# Nanobody mutations against a DUF7674 domain-containing protein

The target is a DUF7674 domain-containing protein from Bacteroidota.

Target sequence: MNDFEKLDIFISKIVKDKLYEMVPEYSYYENEETGIYFFMNEFTSALIDEIEQSQSNKFIDNSFEFINSLGESHNLEIVNIVKVGVLEILYTSEKLKREKIEELLSEKLKPIFRSFSKYYY

Starting nanobody, numbered sequentially along the chain: QVQLQESGGGLVQAGGSLRLSCAASGSIFRGYAMGWYRQAPGKEREFVATILGMPLIYYADSVKGRFTISRDNAKNTVYLQMNSLKPEDTAVYYCAVGSSLLSPGLFRPDYWGQGTQVTVSS

In silico complex, binder last:
């Protein structure tokens, strides 16, 4: 295992651990080999389903607090995990209204979320 | 179990364009990298492009500026738009899917398509 692979595993563990800490309502259990982008996509899918069924609850509130906290990272790898693992999926979901999602994002993440208009309608 | 079906190959004159498609079926999920490799006769299979998401795309130096990869997650399909084609681009093009690492260029294919022939005549 080279140094880049070790760093990827370490960053992935930090993000996963933070999700379980900040969002105790999320009860997904993964095996150790689950990649971070797949893991985050599964989390985002669960969040989308919850938003569609509810206007607000503790899972939704804690999820956006978690997402927004990752967006404050100075680590580009963590910001990329947010961009592709979460924001792109939220932006392209036909179940959600983009304006409502944008209102829940931090000031740092709002422009990143809007930038997906370069790729999608 | 993942099955990959490439399409869009063919014969084209130098300077022309082709668009390859690769549809994935089975239990493939978002969060996996998708990409393209190619193999010319008598040469090793070489990396062409990979995409994890629209803002996370990587190209081989030999195709930068000429090829564009894109992805439709709803259809589990990856595309390769190939412009300004050269005879040196003649190869069998393989779709690939695998786990993505965070570092650029560390795409590790787990599944391969059967390939589609691209022939660029001078």
């Amino acid at each position: 295992m080279n140094d880049f692979e070790k760093l990827d595993i370490f960053i992935s563990k930090i993000v996963k651990d933070k999700l379980y800490e900040m969002v105790p309502e999320y009860s997904y259990y993964e095996n150790e080999e689950t990649g971070i982008y797949f893991f985050m996509n599964e989390f985002t899918s669960a969040l989308i389903d919850e938003i569609e069924q509810s206007q607000s609850n503790k899972f939704i509130d804690n999820s956006f607090e978690f997402i927004n906290s990752l967006g404050e990272s100075h680590n580009l790898e963590i910001v990329n995990i947010v961009k592709v693992g979460v924001l792109e999926i939220l932006y392209t979901s036909e179940k959600l209204k983009r304006e409502k999602i944008e209102e829940l994002l931090s000031e740092k993440l709002k422009p990143i979320f809007r930038s997906f208009s370069k790729y999608y309608y | 179990q993942v099955q990959l079906q490439e399409s869009g190959g063919g014969l084209v004159q130098a300077g022309g364009s082709l668009r390859l498609s690769c549809a994935a079926s089975g239990s493939i999920f978002r969060g996996y990298a998708m990409g393209w490799y190619r193999q010319a006769p008598g040469k090793e299979r070489e990396f062409v492009a990979t995409i994890l998401g629209m803002p996370l795309i990587y190209y081989a130096d030999s195709v930068k500026g000429r090829f564009t990869i894109s992805r439709d997650n709803a259809k589990n399909t990856v595309y390769l738009q190939m412009n300004s084609l050269k005879p040196e681009d003649t190869a069998v093009y393989y779709c690939a899917v695998g786990s993505s690492l965070l570092s650029p260029g560390l795409f590790r294919p787990d599944y391969w398509g059967q390939g589609t022939q691209v022939t660029v005549s001078s």

All structures and outcomes here are computed rather than measured, so real binding may differ.

## L56F

The binder's L56, in CDR2, packs against Y37, N80 and V84 of the target. If L56F is introduced, is binding predicted to drop?

Yes, sharply. The design has no reliable pose, so its contacts are unknown. Phenylalanine is hydrophobic like leucine, but its rigid ring may not fit the same space. The starting design remains the parent, the best so far and the basis for the next mutation.

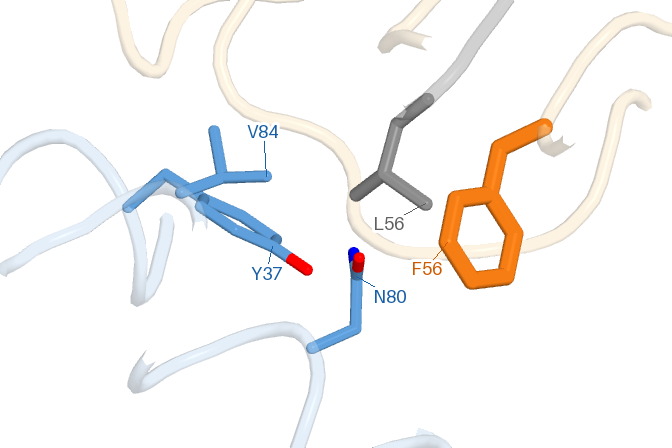
L56F near target Y37, N80 and V84, with the old side chain gray, the new one orange and target residues blue. The close-ups each come from a single predicted structure, whose polar contacts are dashed; the description keeps to bonds found in a majority of the models.

## L56H

Is L56H, which puts a polar ring in leucine's place against target Y37, N80 and V84, predicted to be enhancing, neutral or detrimental?

Strongly detrimental, again without a dependable pose. Histidine probably matches neither the shape nor the greasy character of leucine.

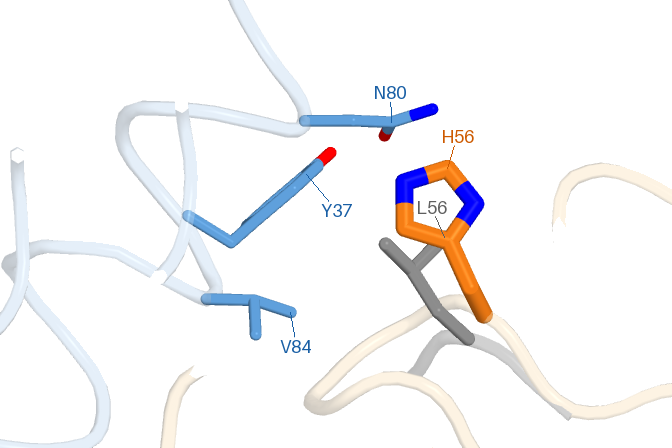
L56H laid onto the parent's pose, with target Y37, N80 and V84.

## L56W

What happens to predicted binding when L56W sets the largest side chain beside the same three target residues?

It falls steeply, and the binder cannot be placed with confidence. Three rings have now fared alike, which suggests limited room at position 56.

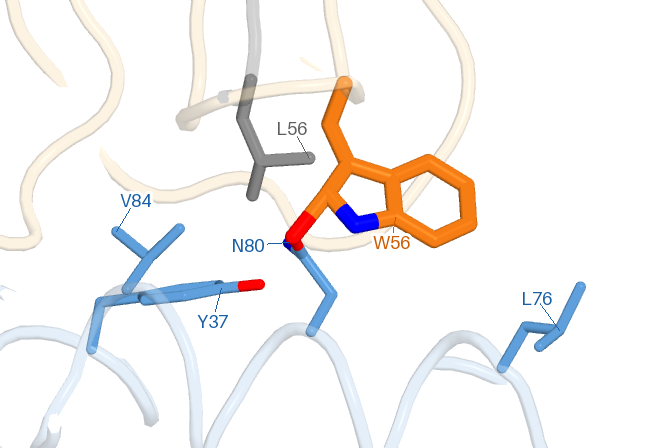
L56W with target Y37, L76, N80 and V84.

## G53Y

The binder's G53, also in CDR2, only grazes target V84 and E88. Is the G53Y variant predicted to bind more strongly?

No, far more weakly, and no trustworthy pose emerges. Tyrosine may crowd the target, or the loop may need a backbone shape that glycine adopts more easily.

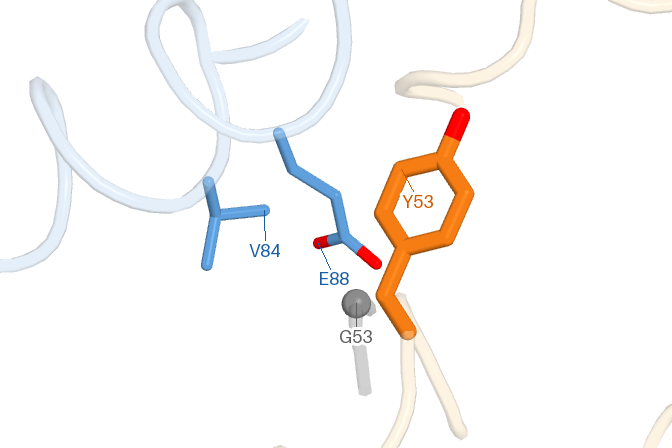
G53Y with target V84 and E88.

## Y32M, L56F and L101A

In the parent, Y32 of CDR1 rests on target F38, L56 on Y37, N80 and V84, and L101 of CDR3 just brushes D8. Do Y32M, L56F and L101A together give a predicted gain in affinity?

No, they give a large predicted loss and an uncertain pose. L56F does this alone, so the design says little about the other two mutations.

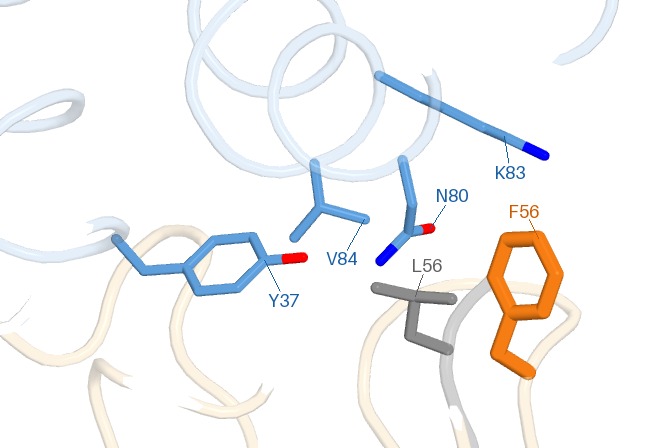
L56F, one of the three mutations, with target Y37, N80, K83 and V84.

## L56V

L56V shortens the binder side chain that meets target Y37, N80 and V84. Is that expected to help or hurt binding?

It is expected to hurt. Valine keeps N80 and V84 but no longer reaches Y37, and the binder's F29 comes away from target F38. With rings far worse and valine apparently too short, leucine seems well matched to this spot, and it stays.

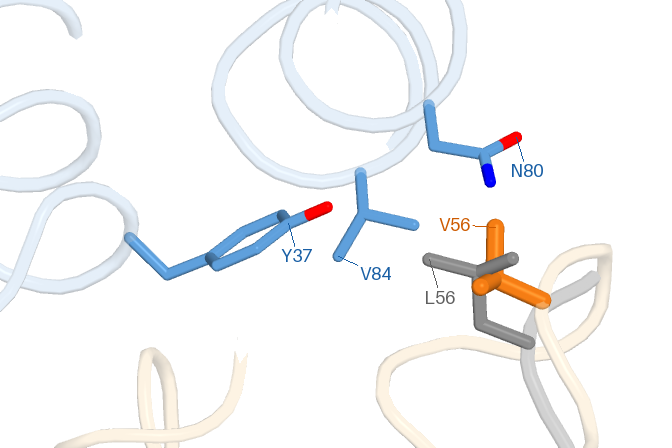
L56V with target Y37, N80 and V84.

## L106D

The binder's L106, in CDR3, lies against target F4. Suppose L106D is introduced: is binding predicted to drop?

No, it is predicted to stay about level. Aspartate gives up the F4 packing and sits near the like charge of target D8, so the contacts do not explain the tolerance. The mutation is not kept.

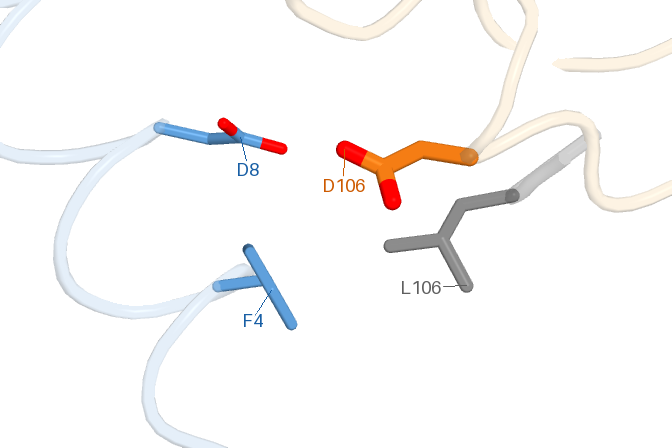
L106D with target F4 and D8.

## F29R, G31L and L102N

In CDR1, the binder's F29 packs on target F38, while G31 skims Y37, F38 and N41. In CDR3, L102 contacts D8, I11 and E77. How would the predicted effect of F29R, G31L and L102N together be classified?

As strongly detrimental, with no credible pose. Turning two hydrophobic contacts polar could be the cause, but no one mutation can be blamed. The parent is unchanged.

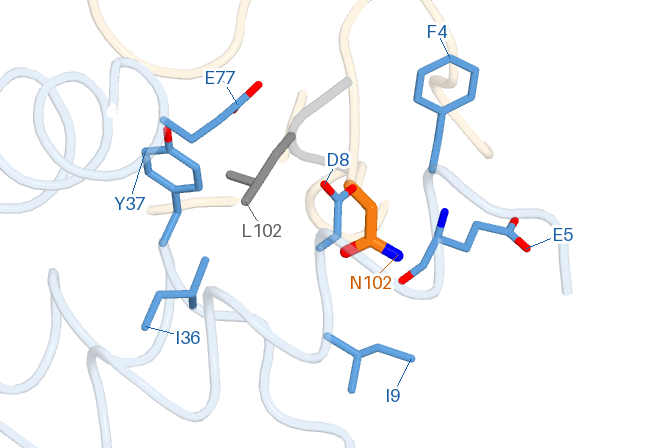
L102N laid onto the parent's pose, with target F4, E5, D8, I9, I36, Y37 and E77.

## G31L

What happens to modelled binding if G31L alone replaces the glycine that skims target Y37, F38 and N41?

Modelled binding increases, and this design becomes the parent. The leucine itself hardly touches F38, but the binder shifts. Its Y32 now packs on target Y37 and hydrogen-bonds to N41, and its S100 also meets Y37. Meanwhile L56 leaves Y37, L102 leaves D8, and R108 loses its salt bridge to target E5. The gain probably comes from this repositioning rather than from leucine's own packing.

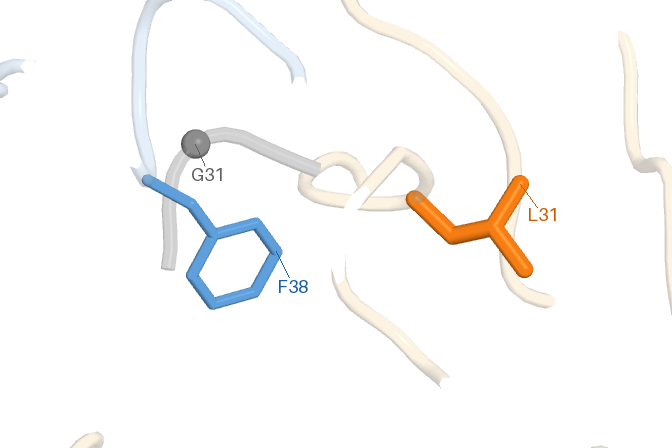
G31L beside target F38, with the old binder laid onto the new pose.

## F29S, L31G and L102V

In the new parent, F29 packs on target T34 and makes a backbone hydrogen bond with G35, while L31 and L102 lightly touch F38 and E77 respectively. Is a variant with F29S, L31G and L102V predicted to bind more strongly?

Yes, much more strongly, and it becomes the parent, with glycine restored at 31. The pose moves again. S29 packs on target F38 and hydrogen-bonds to N41. V102 nestles against L7, D8, I11 and E77, with a backbone hydrogen bond to D8, and G31 again skims Y37, F38 and N41.

Elsewhere, the binder's R30 gains packing on I89 and a hydrogen bond to T92, L52 regains V84, and Y32 lets go of Y37 and N41. Smaller side chains may let both loops settle more snugly, though the credit cannot be divided among the mutations.

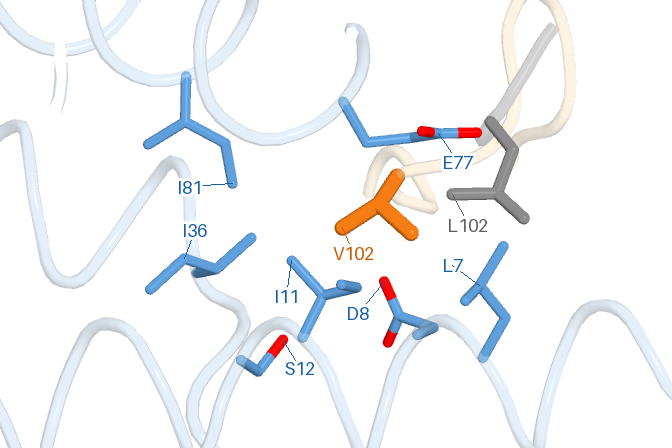
L102V with target L7, D8, I11, S12, I36, E77 and I81.

## L52V, L101F and R108K

The parent's L52 lies on target Y37 and V84, L101 lies on D8, and R108 forms a salt bridge with E5. Are L52V, L101F and R108K, taken together, predicted to improve affinity?

No, predicted affinity falls, so none is kept. V52 holds Y37 but loses V84, F101 packs on Y37 instead of D8, and the binder's V102 slips off L7. K108 packs on E5 and preserves the salt bridge. Lost hydrophobic packing is a plausible cause, although no mutation is isolated.

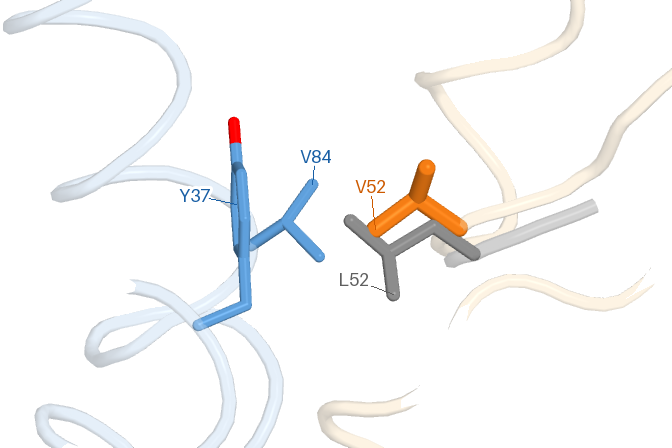
L52V with target Y37 and V84.

## V102F

The binder's V102 touches target L7, D8, I11 and E77, and its backbone hydrogen-bonds to D8. Is V102F expected to help or hurt binding?

It is expected to hurt badly. Phenylalanine loses all those contacts and rests on Y37 instead. The ring is probably too bulky for the recess that valine occupies, so valine stays.

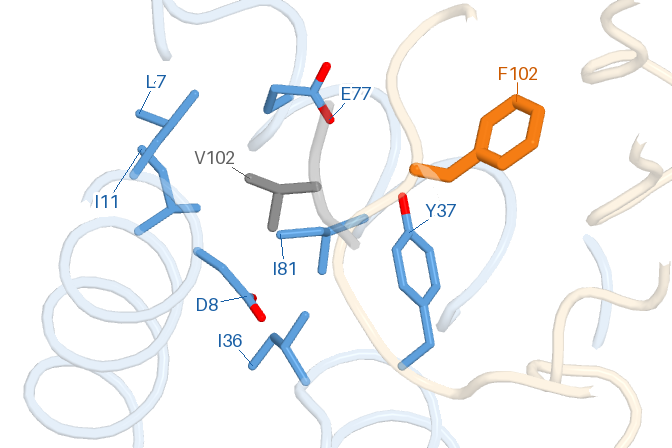
V102F with target L7, D8, I11, I36, Y37, E77 and I81.

## P55V, S100R and V102L

The parent's P55, in CDR2, packs against target K83, V84 and F116. In CDR3, S100 touches Y37 and V102 sits by L7, D8, I11 and E77. Assuming P55V, S100R and V102L are introduced, is binding predicted to drop?

Yes, by a wide margin. V55 trades V84 for Y119, and R100 scarcely reaches Y37. L102 keeps D8, its backbone hydrogen bond and I11, but exchanges L7 and E77 for I36, Y37 and I81. The binder's S29 also loses its hydrogen bond to N41. The larger side chains may unsettle CDR3, but their effects cannot be separated from that of P55V.

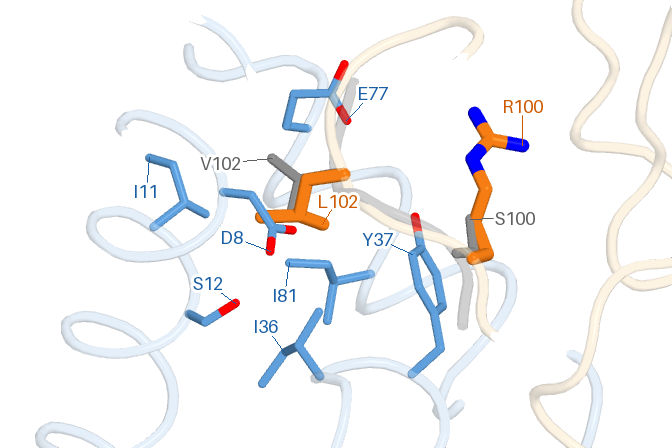
V102L and S100R with target D8, I11, S12, I36, Y37, E77 and I81.

## P55V, S100L and V102S

The parent is unchanged, with P55 on target K83, V84 and F116, S100 on Y37, and V102 among L7, D8, I11 and E77. Is the predicted effect of P55V, S100L and V102S enhancing, neutral or detrimental?

Heavily detrimental. V55 again swaps V84 for Y119, L100 makes only a glancing contact with Y37, and S29 loses its bond to N41. S102 keeps the backbone bond to D8 and adds another hydrogen bond to it, but packs only on I11. That extra bond may be poor compensation for the lost packing, though the other mutations cloud the comparison.

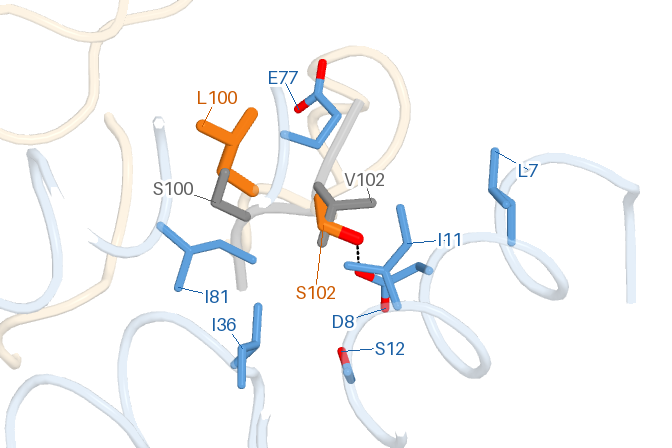
V102S and S100L with target L7, D8, I11, S12, I36, E77 and I81.

## P55V

What happens to predicted binding when P55V alone replaces the proline against target K83, V84 and F116?

Predicted binding decreases, though less than in the two combinations, and proline stays. Valine contacts K83, F116 and Y119 but not V84, and the S29 hydrogen bond to N41 disappears. Proline may hold CDR2 in a shape that seats the whole binder. The steeper losses in the combinations suggest an added cost from the changes at 100 and 102.

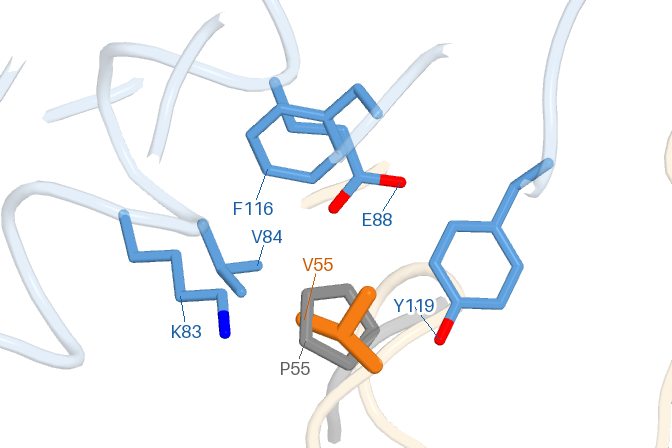
P55V with target K83, V84, E88, F116 and Y119.

## R108N

The binder's R108, in CDR3, forms a salt bridge with target E5. Is the R108N variant predicted to bind more strongly?

No, far more weakly, with no reliable pose, so arginine stays. Short, neutral asparagine cannot make that salt bridge, which may help anchor this parent. The G31L design improved without it, however, so its importance may depend on the pose.

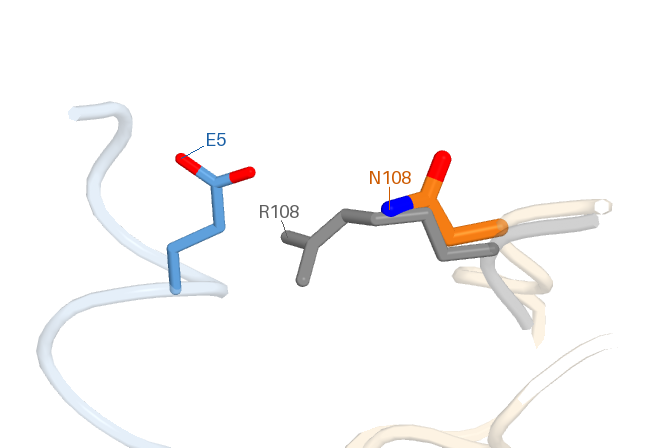
R108N with target E5.

## What this target wants from a binder

The best design comes from the F29S, L31G and L102V step. Because glycine returns at 31, it differs from the start only by F29S and L102V. It is predicted to bind far better than the start, with moderate confidence in the modelled interface.

Final sequence: QVQLQESGGGLVQAGGSLRLSCAASGSISRGYAMGWYRQAPGKEREFVATILGMPLIYYADSVKGRFTISRDNAKNTVYLQMNSLKPEDTAVYYCAVGSSLVSPGLFRPDYWGQGTQVTVSS

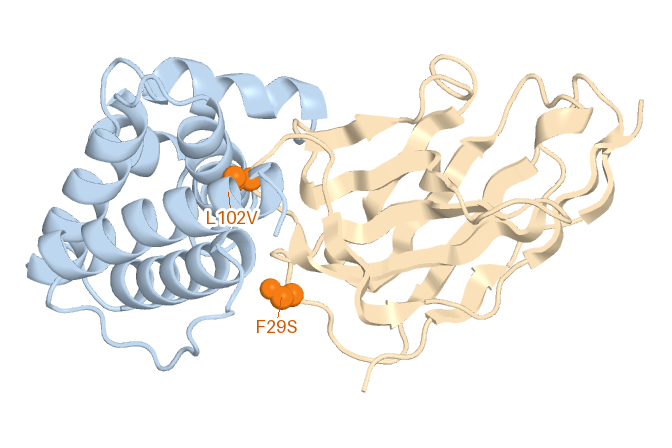
The final complex, with the target pale blue, the binder pale orange and side chains that differ from the start as orange spheres.

In the binder's CDR2, the predictions favor closely fitted hydrophobic side chains around target V84: leucine at 56, proline at 55 and, less certainly, leucine at 52. Both leucines also reach target Y37. Glycine is favored over tyrosine at 53. M54, never varied, packs on target Y119 and Y120 and makes a backbone hydrogen bond to E88.

In CDR3, they favor compact valine at 102 against target L7, D8, I11 and E77, and a long, positive side chain at 108 facing E5. Small S100 lies on target Y37, and L101 on D8. S103 and L106 touch F4, although 106 tolerates aspartate.

In CDR1, the favored design has a small, polar serine at 29 that hydrogen-bonds to target N41, though it was never tested alone. R30 reaches target I89 and T92, and Y32 rests on F38.

The predictions argue against rings at binder positions 53, 56 and 102, valine at 55 or 56, and asparagine at 108. Overall, they favor side chains that fit this largely helical surface over ones that simply add bulk.